# Mutating a nanobody against an Aquisalinus monooxygenase

The starting design was a nanobody (VHH) set against a largely helical, acidic face of the antibiotic biosynthesis monooxygenase from Aquisalinus. All structures and outcomes here were computed, and no affinity was measured. Residues are numbered sequentially along each chain, without an antibody numbering scheme.

Target sequence, possibly a single domain: MSFAVLYQWKVDPDRIADFRLAWRELTKGFIEECGGMGSRLHHTKDGWWAAYARWPDEESRDKARLSEAYVDASTVMKEVVLERRPEITMIITDDLLTQTHHGVE

Starting nanobody: DVQLQESGGGLVQAGGSLRLSCAASGSISDDYILGWWRQAPGKEREFVARISSSGGISLADSVKGRFTISIDSAENTLALQMNRLKPEDTAVYYCFALLDRRYWGQGTQVTVSS

Predicted structure:
């Protein structure tokens, strides 16, 4: 079964661009080097930022958090995030999401 | 496409100064993170400094107070002013840009003699 995590951040409104750049770099690195299965970043109606991230299992996600290869991007995240909510860890039990086809849109 | 080219490296005595420059060819987006990384022989590449389009600046602890990062908007170049250089600053210095993707320069050698 796939493992998922929901992250939620309140970001300095003057540094949203830095946050998004760093988030994208971290996420690409997790996919390319740590077995990450992708993530989606959202701006919520209550003014927070949320990411839904998929991993093969919790062990893979925990190893990725310890990686020093992404220290630059993670330090940018720490600089620009004002608050964060506790992570929500989840097991995917049923998956009916449709896929986005790049060449059709 | 963006290409990055470093310049300004060389040999300098300990306590001396150097100024590195990085010129970008091509269009740079309005949102960016630009920076410098370095790699000493036999070691992993390490972060030195970065500056963002939002005005955020960060430096590695080992260079704080000695190095300054800036952008010369008139010449569209990234600069690293390195003062009070030490032999442990000896490395190849790489310009780095995060735009639509990651871009790296080819590197410039800095050698600090004791």
């Amino acid at each position: 079964m796939s493992f998922a995590v929901l992250y939620q951040w309140k970001v300095d409104p003057d540094r949203i661009a830095d946050f998004r750049l760093a988030w994208r770099e971290l996420t690409k690195g997790f996919i390319e080097e740590c077995g990450g299965m992708g993530s989606r970043l959202h701006h919520t109606k209550d003014g927070w930022w949320a990411a839904y991230a998929r991993w093969p299992d919790e062990e893979s996600r925990d190893k990725a958090r310890l990686s020093e290869a992404y220290v630059d991007a993670s330090t940018v995240m720490k600089e620009v995030v004002l608050e964060r909510r506790p992570e929500i860890t989840m097991i995917i039990t049923d998956d009916l999401l449709t896929q986005t086809h790049h060449g059709v849109e | 496409d963006v290409q990055l080219q470093e310049s300004g490296g060389g040999l300098v005595q300990a306590g001396g100064s150097l100024r590195l420059s990085c010129a970008a060819s091509g269009s740079i987006s309005d949102d960016y993170i630009l920076g410098w990384w370095r790699q000493a022989p036999g070691k992993e590449r390490e972060f030195v400094a970065r500056i963002s389009s939002s005005g955020g600046i960060s430096l590695a602890d080992s260079v704080k107070g000695r190095f300054t990062i800036s952008i010369d908007s008139a010449e569209n170049t990234l600069a690293l002013q390195m003062n009070r250089l030490k032999p442990e600053d000896t490395a190849v210095y790489y310009c780095f840009a995060l735009l639509d993707r990651r871009y790296w320069g080819q590197g410039t050698q800095v050698t600090v003699s004791s």

In CDR1, the nanobody's Asp31 and Ile33 rested against target Ala17 and Leu21, respectively. In CDR2, Ser52 and Ser54 hydrogen-bonded to target Asp18, and Ser58 to Glu79, while Arg50 formed salt bridges with Asp72 and Glu79. Framework residues Trp37 and Phe47 also met Asp72. From CDR3, Leu98 lay against target Leu21 and Glu25, and Arg102 paired with Glu25. Every mutation below was made in the nanobody, on the current lead, which was initially this design.

1. S53N and S54N in CDR2, with R102K in CDR3, were predicted to weaken binding greatly. Ser53 had grazed target Asp18, Ser54 had hydrogen-bonded to it, and Arg102 had paired with Glu25. The mutant could not be placed reliably, so its contacts were unknown and no single mutation could be blamed.

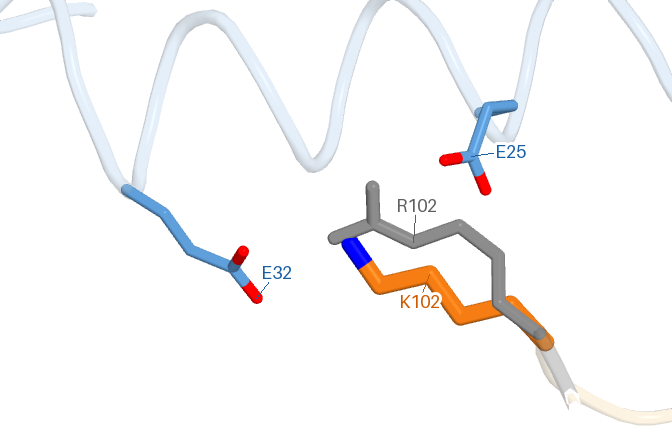
R102K overlaid on the earlier pose near target Glu25 and Glu32, with the old side chain gray, the new one orange and target residues blue. Only one of the repeated predictions is pictured each time, with dashes for its possible hydrogen bonds; a bond that most other predictions lack is treated as absent in the text.

2. D100S in CDR3 was superior by the score and became the current lead. Asp100 had only brushed target Lys28, whereas Ser100 made a backbone hydrogen bond to it, although nanobody Arg102 drew away from Glu25. Removing a negative charge near this acidic surface may have helped.

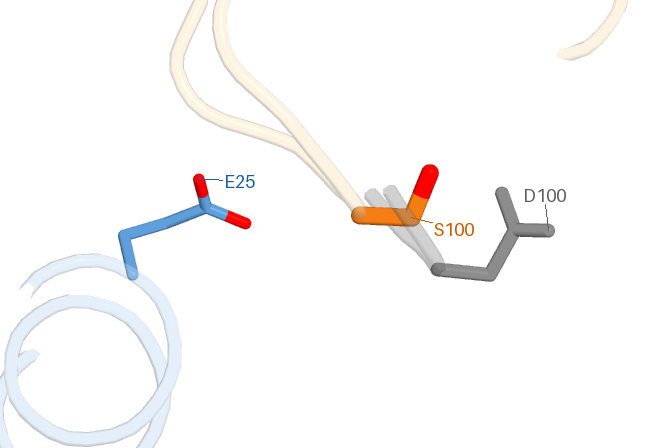
D100S with target Glu25.

3. S52F in CDR2 was predicted to be harmless but no real gain, and was not kept. Serine's hydrogen bond to target Asp18 gave way to a ring lying against Asp18, Leu21 and Val76. The pose shifted, bringing nanobody Asp31 into a salt bridge with Arg24 but also near the like-charged Glu25. These gains and costs perhaps cancelled.

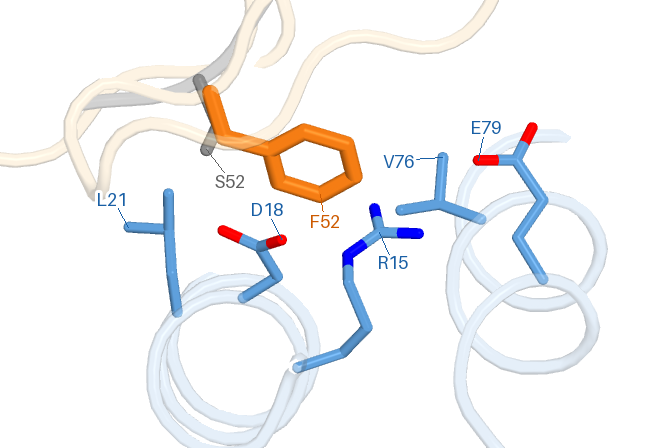
S52F near target Asp18, Leu21 and Val76, with the old binder laid onto the new pose.

4. S52R, at the same CDR2 position, was predicted to bind much more weakly. Arginine might seem a natural replacement for a serine bonded to target Asp18, yet no dependable complex emerged. A long, charged side chain may have fitted poorly beside nonpolar Leu21 and Val76.

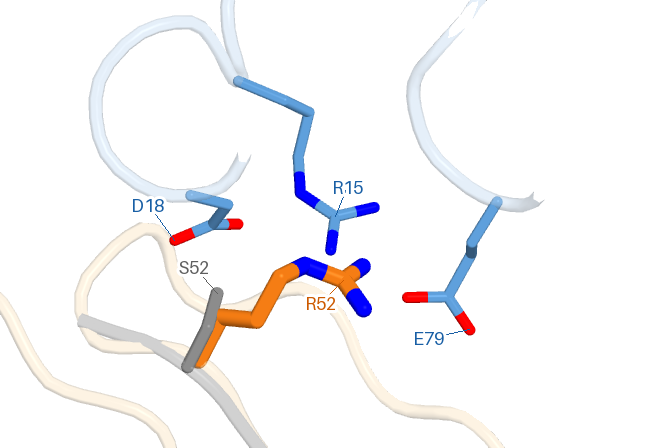
R52 of the S52R mutant overlaid on the earlier pose near target Arg15, Asp18 and Glu79.

5. R102G in CDR3 was far inferior by the score. Arg102 had made only glancing contact with target Glu25 in the current lead, and the glycine mutant's position was uncertain. So slight a contact did not explain the loss, though glycine may have loosened the loop.

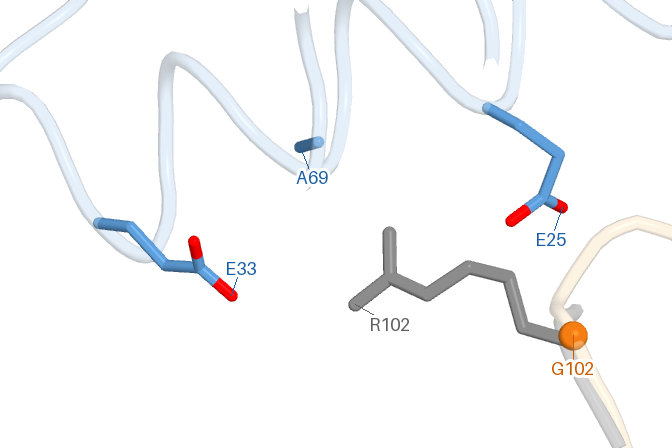
R102G overlaid on the earlier pose near target Glu25, Glu33 and Ala69.

6. R102N was predicted to be very harmful. It put a short, polar amide where CDR3's arginine had skimmed target Glu25, and left no trustworthy pose. Both this mutation and the glycine removed charge and bulk, so they could not show which mattered.

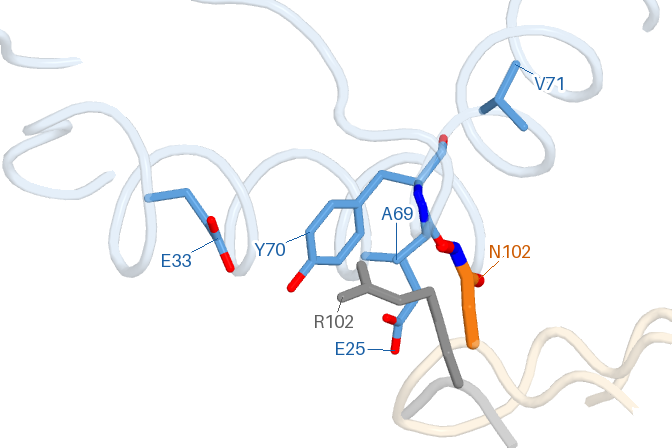
R102N with target Glu25, Glu33, Ala69, Tyr70 and Val71.

7. With I57T and S58F in CDR2, predicted binding weakened sharply. Ile57 had no consistent partner, but Ser58 had hydrogen-bonded to target Glu79, which a phenylalanine side chain cannot do. That was a plausible cause, although the mutations were not separated and the complex was unresolved.

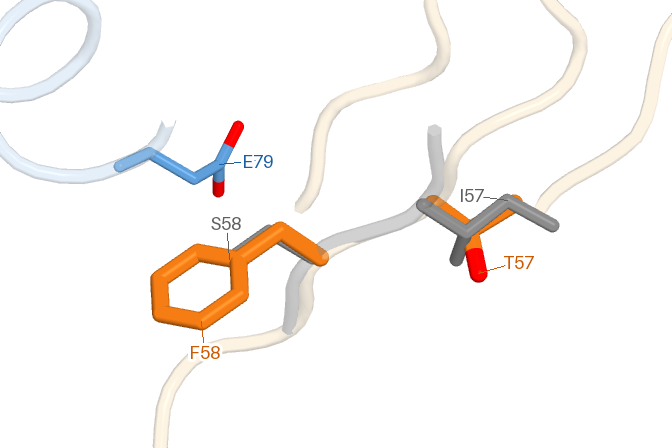
I57T and S58F overlaid on the earlier pose near target Glu79.

8. S100L in CDR3 proved much inferior by the score. Ser100 had bonded to target Lys28 through the backbone, and the leucine mutant found no convincing placement. Even a backbone contact can depend on the side chain, and a bulky, nonpolar one may have crowded this charged spot.

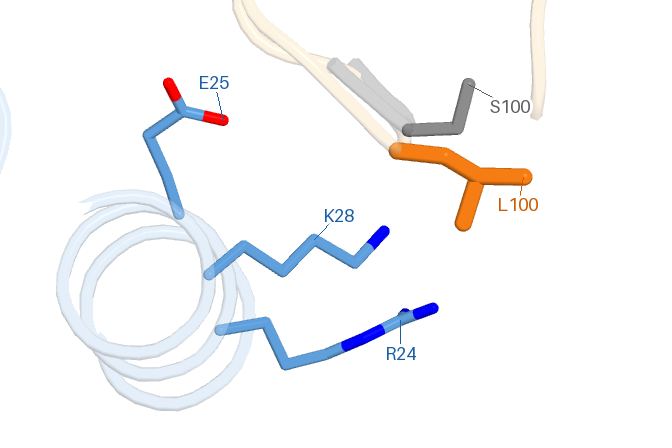
S100L with target Arg24, Glu25 and Lys28.

9. Y32V in CDR1, S52F in CDR2 and S100G in CDR3 were together predicted to strengthen binding, and all were carried forward. Tyr32 had grazed target Asp18 and Leu21, while Val32 grazed only Leu21. Phe52 again traded serine's hydrogen bond for contact with Asp18, Leu21 and Val76, with a similar shift in pose. Gly100 exchanged the Lys28 bond for backbone hydrogen bonds to Glu25 and Gly29, suggesting that a minimal residue let the loop settle against the helix. Since S52F alone had been neutral, the gain presumably needed at least one of its companions.

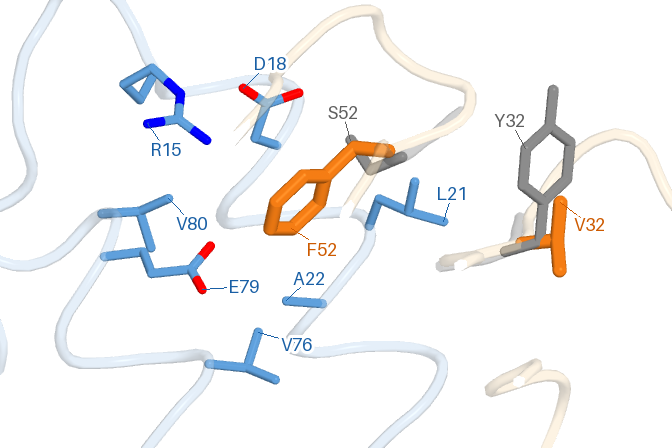
S52F and Y32V near target Asp18, Leu21, Ala22 and Val76, with the old binder laid onto the new pose.

10. The design with F52W and I57V in CDR2 was predicted to bind far more weakly. Trp52 kept target Asp18 and Val76 and reached Glu79 and Val80, but lost Leu21. Val57 gave up isoleucine's faint contact with Arg15, and nanobody Gly56 lost its backbone bond to Asp18. The larger ring may have displaced the loop, though it was not tested alone.

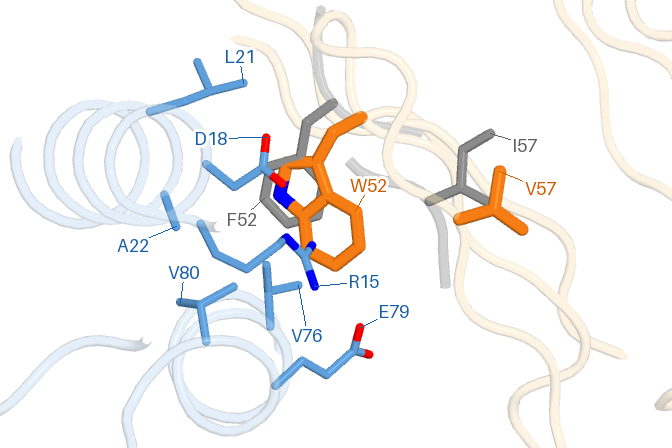
F52W and I57V with target Arg15, Asp18, Leu21, Val76, Glu79 and Val80.

11. R50K, G55E and S58P, all in CDR2, were predicted to do great harm. Arg50 and Ser58 had both held target Glu79, and Gly55 had sat lightly against Asp18. No credible pose remained. Lysine offers fewer hydrogen-bond donors than arginine, glutamate could repel Asp18, and proline lacks serine's hydroxyl, so any of them might have contributed.

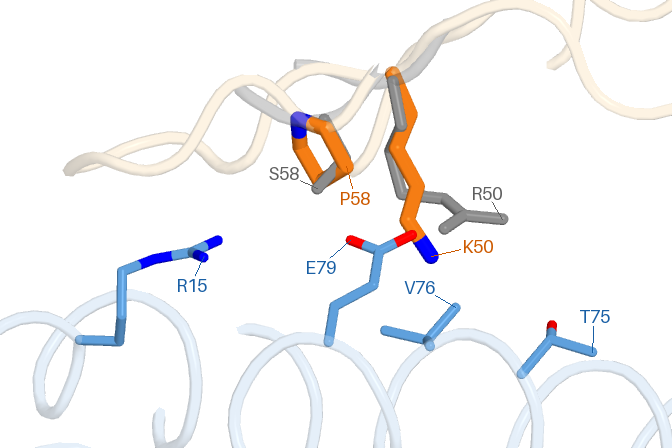
R50K and S58P overlaid on the earlier pose near target Arg15, Thr75, Val76 and Glu79.

12. L98R in CDR3 was predicted to bind more tightly and became the current lead. Arginine kept leucine's contacts with target Glu25 and Leu26, adding a hydrogen bond to the Ala69 backbone and a salt bridge with Asp72. Nanobody Trp37 and Phe96 also closed against Asp72, although Arg102 lost its bridge there and Gly100 its bond to Gly29. Arginine probably suited the site because its stem could pack like leucine while its tip reached polar partners.

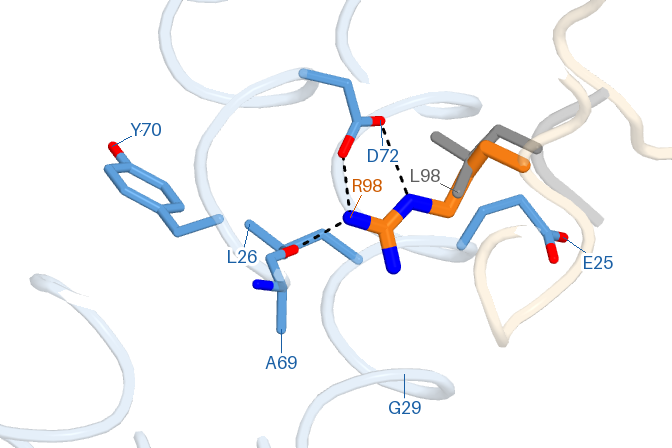
L98R with target Glu25, Leu26, Ala69 and Asp72.

13. L99N in CDR3 was markedly inferior by the score. Both leucine and asparagine merely brushed target Glu25, so direct contacts did not explain the result. Elsewhere, nanobody Trp37 and Phe96 lost Asp72, and Arg50 lost a hydrogen bond to Thr75, hinting that Leu99 supported the interface indirectly.

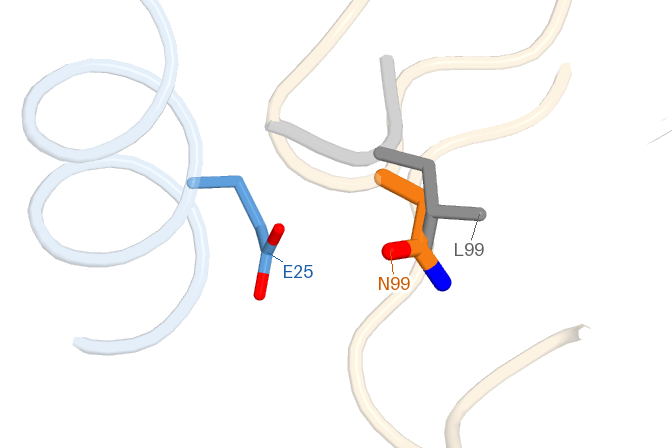
L99N with target Glu25.

14. F52N in CDR2 was predicted to weaken binding severely. Phe52 had covered target Asp18, Leu21 and Val76, and the mutant could not be positioned with any certainty. Serine had served earlier, so polarity alone was an incomplete explanation. The shifted interface may have come to rely on the ring.

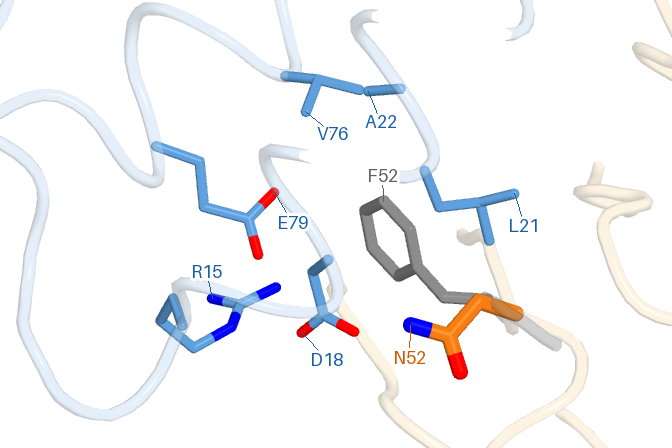
F52N overlaid on the earlier pose near target Asp18, Leu21 and Val76.

15. Combining D31E in CDR1 with G56H in CDR2 was predicted to be highly harmful. Glu31 kept the salt bridge with target Arg24 but lost aspartate's contact with Leu21. His56 leaned against Arg15 and Asp18 in place of glycine's backbone bond to Asp18. Nanobody Phe52 also left Leu21, so poorer coverage of that leucine may have mattered.

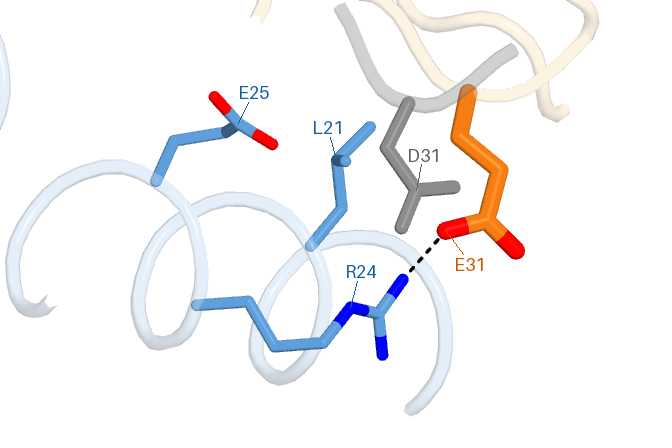
D31E with target Leu21, Arg24 and Glu25.

16. R50G in CDR2, with F96L and R98K in CDR3, gave a design far inferior by the score. Arg50 had engaged target Thr75, Val76 and Glu79, while Phe96 and Arg98 had both met Asp72. The resulting complex was too uncertain to interpret. Losing Arg50's side chain was a likely cost, but the mutations could not be judged separately.

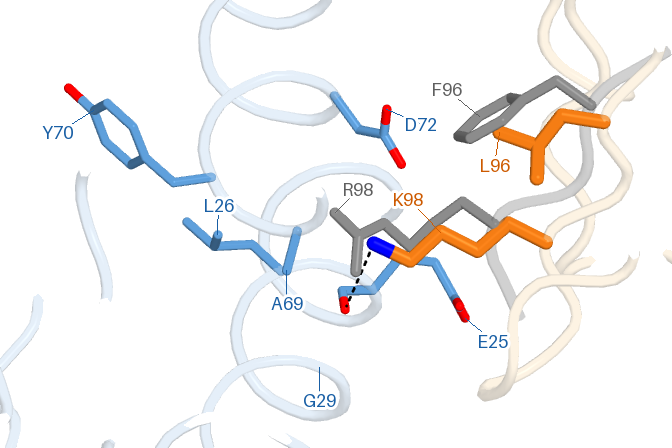
R98K and F96L with target Glu25, Leu26, Ala69 and Asp72.

17. Predicted binding was much weaker with F52M in CDR2 and R98L in CDR3. Met52 reached the same target residues as phenylalanine. Leu98 lay against Glu25 and Ala73 but lacked arginine's bonds to Ala69 and Asp72. Reversing a helpful mutation probably explained part of the loss, leaving methionine's own effect unknown.

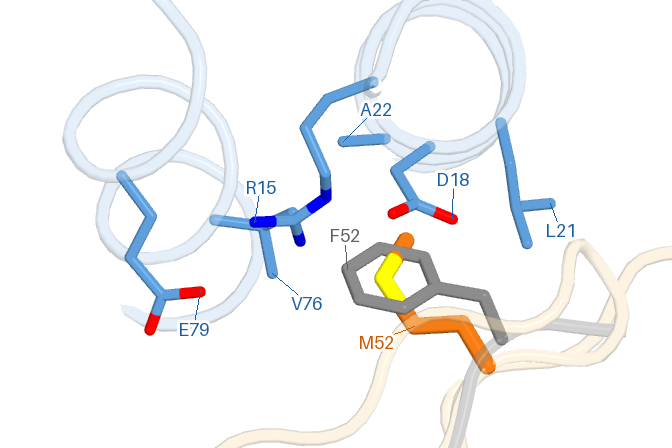
F52M with target Asp18, Leu21 and Val76.

18. F52N and S53V in CDR2 were jointly predicted to be very harmful. They replaced the ring over target Asp18, Leu21 and Val76 and a serine that had scarcely reached Leu21. No reliable arrangement was found, as with F52N alone, so valine offered no evident rescue.

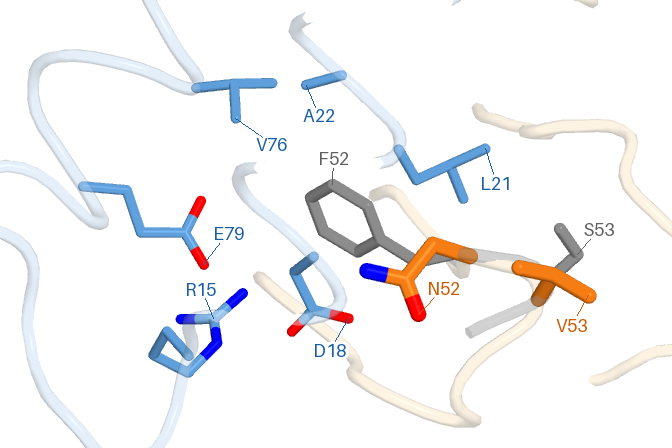
F52N and S53V overlaid on the earlier pose near target Asp18, Leu21 and Val76.

19. S54N in CDR2 and R102L in CDR3 were superior by the score and were both kept. Asn54 preserved serine's contacts with target Ala17 and Asp18 and added a hydrogen bond to the Ala17 backbone. Leu102 gave up arginine's contacts with Glu68 and Ala69 to rest against nonpolar Val71. Nanobody Trp37 gained a hydrogen bond to Asp72 and Arg45 a salt bridge with Glu68, while Arg98 lost its Asp72 bridge. Both mutations looked chemically apt, but neither could be credited alone.

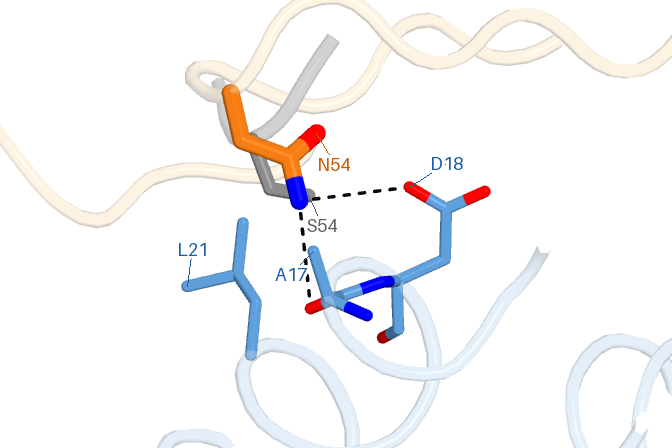
S54N with target Ala17, Asp18 and Leu21.

Design 19 was the best overall, far superior to the start by the score and with a confidently modelled interface. It carried Y32V, S52F, S54N, L98R, D100G and R102L.

Final nanobody: DVQLQESGGGLVQAGGSLRLSCAASGSISDDVILGWWRQAPGKEREFVARIFSNGGISLADSVKGRFTISIDSAENTLALQMNRLKPEDTAVYYCFARLGRLYWGQGTQVTVSS

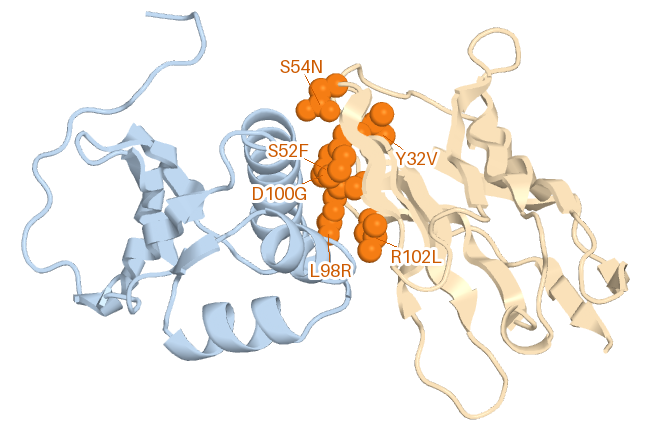
The final complex, with the target pale blue, the nanobody pale orange and side chains that differ from the start shown as orange spheres.

The predictions favored a binder that combined basic side chains for the target's acids with nonpolar cover for Leu21, Val76 and Val71. In the final nanobody, Arg50 bridged target Asp72 and Glu79, Arg101 paired with Glu32 and Glu33, and Arg45 with Glu68, while Arg98 lay along Glu25 and bonded to the backbone of Ala69 and Val71. Nanobody Ile33 and Phe52 covered Leu21, with Phe52 also reaching Val76, and Trp37, Leu102 and Trp104 gathered around Val71. Short polar residues completed the interface: Asn54 at target Ala17 and Asp18, Ser58 at Arg15 and Glu79, and Asp31 at Arg24.

On the nanobody, the predictions also favored a small, uncharged residue at position 100, arginine at 98 and leucine at 99, despite its slight direct contact. They argued against arginine or asparagine at 52, leucine at 100, asparagine at 99, and glycine or asparagine at 102. Designs that altered Arg50, Gly56 or Ser58 also fared poorly, though always alongside other mutations.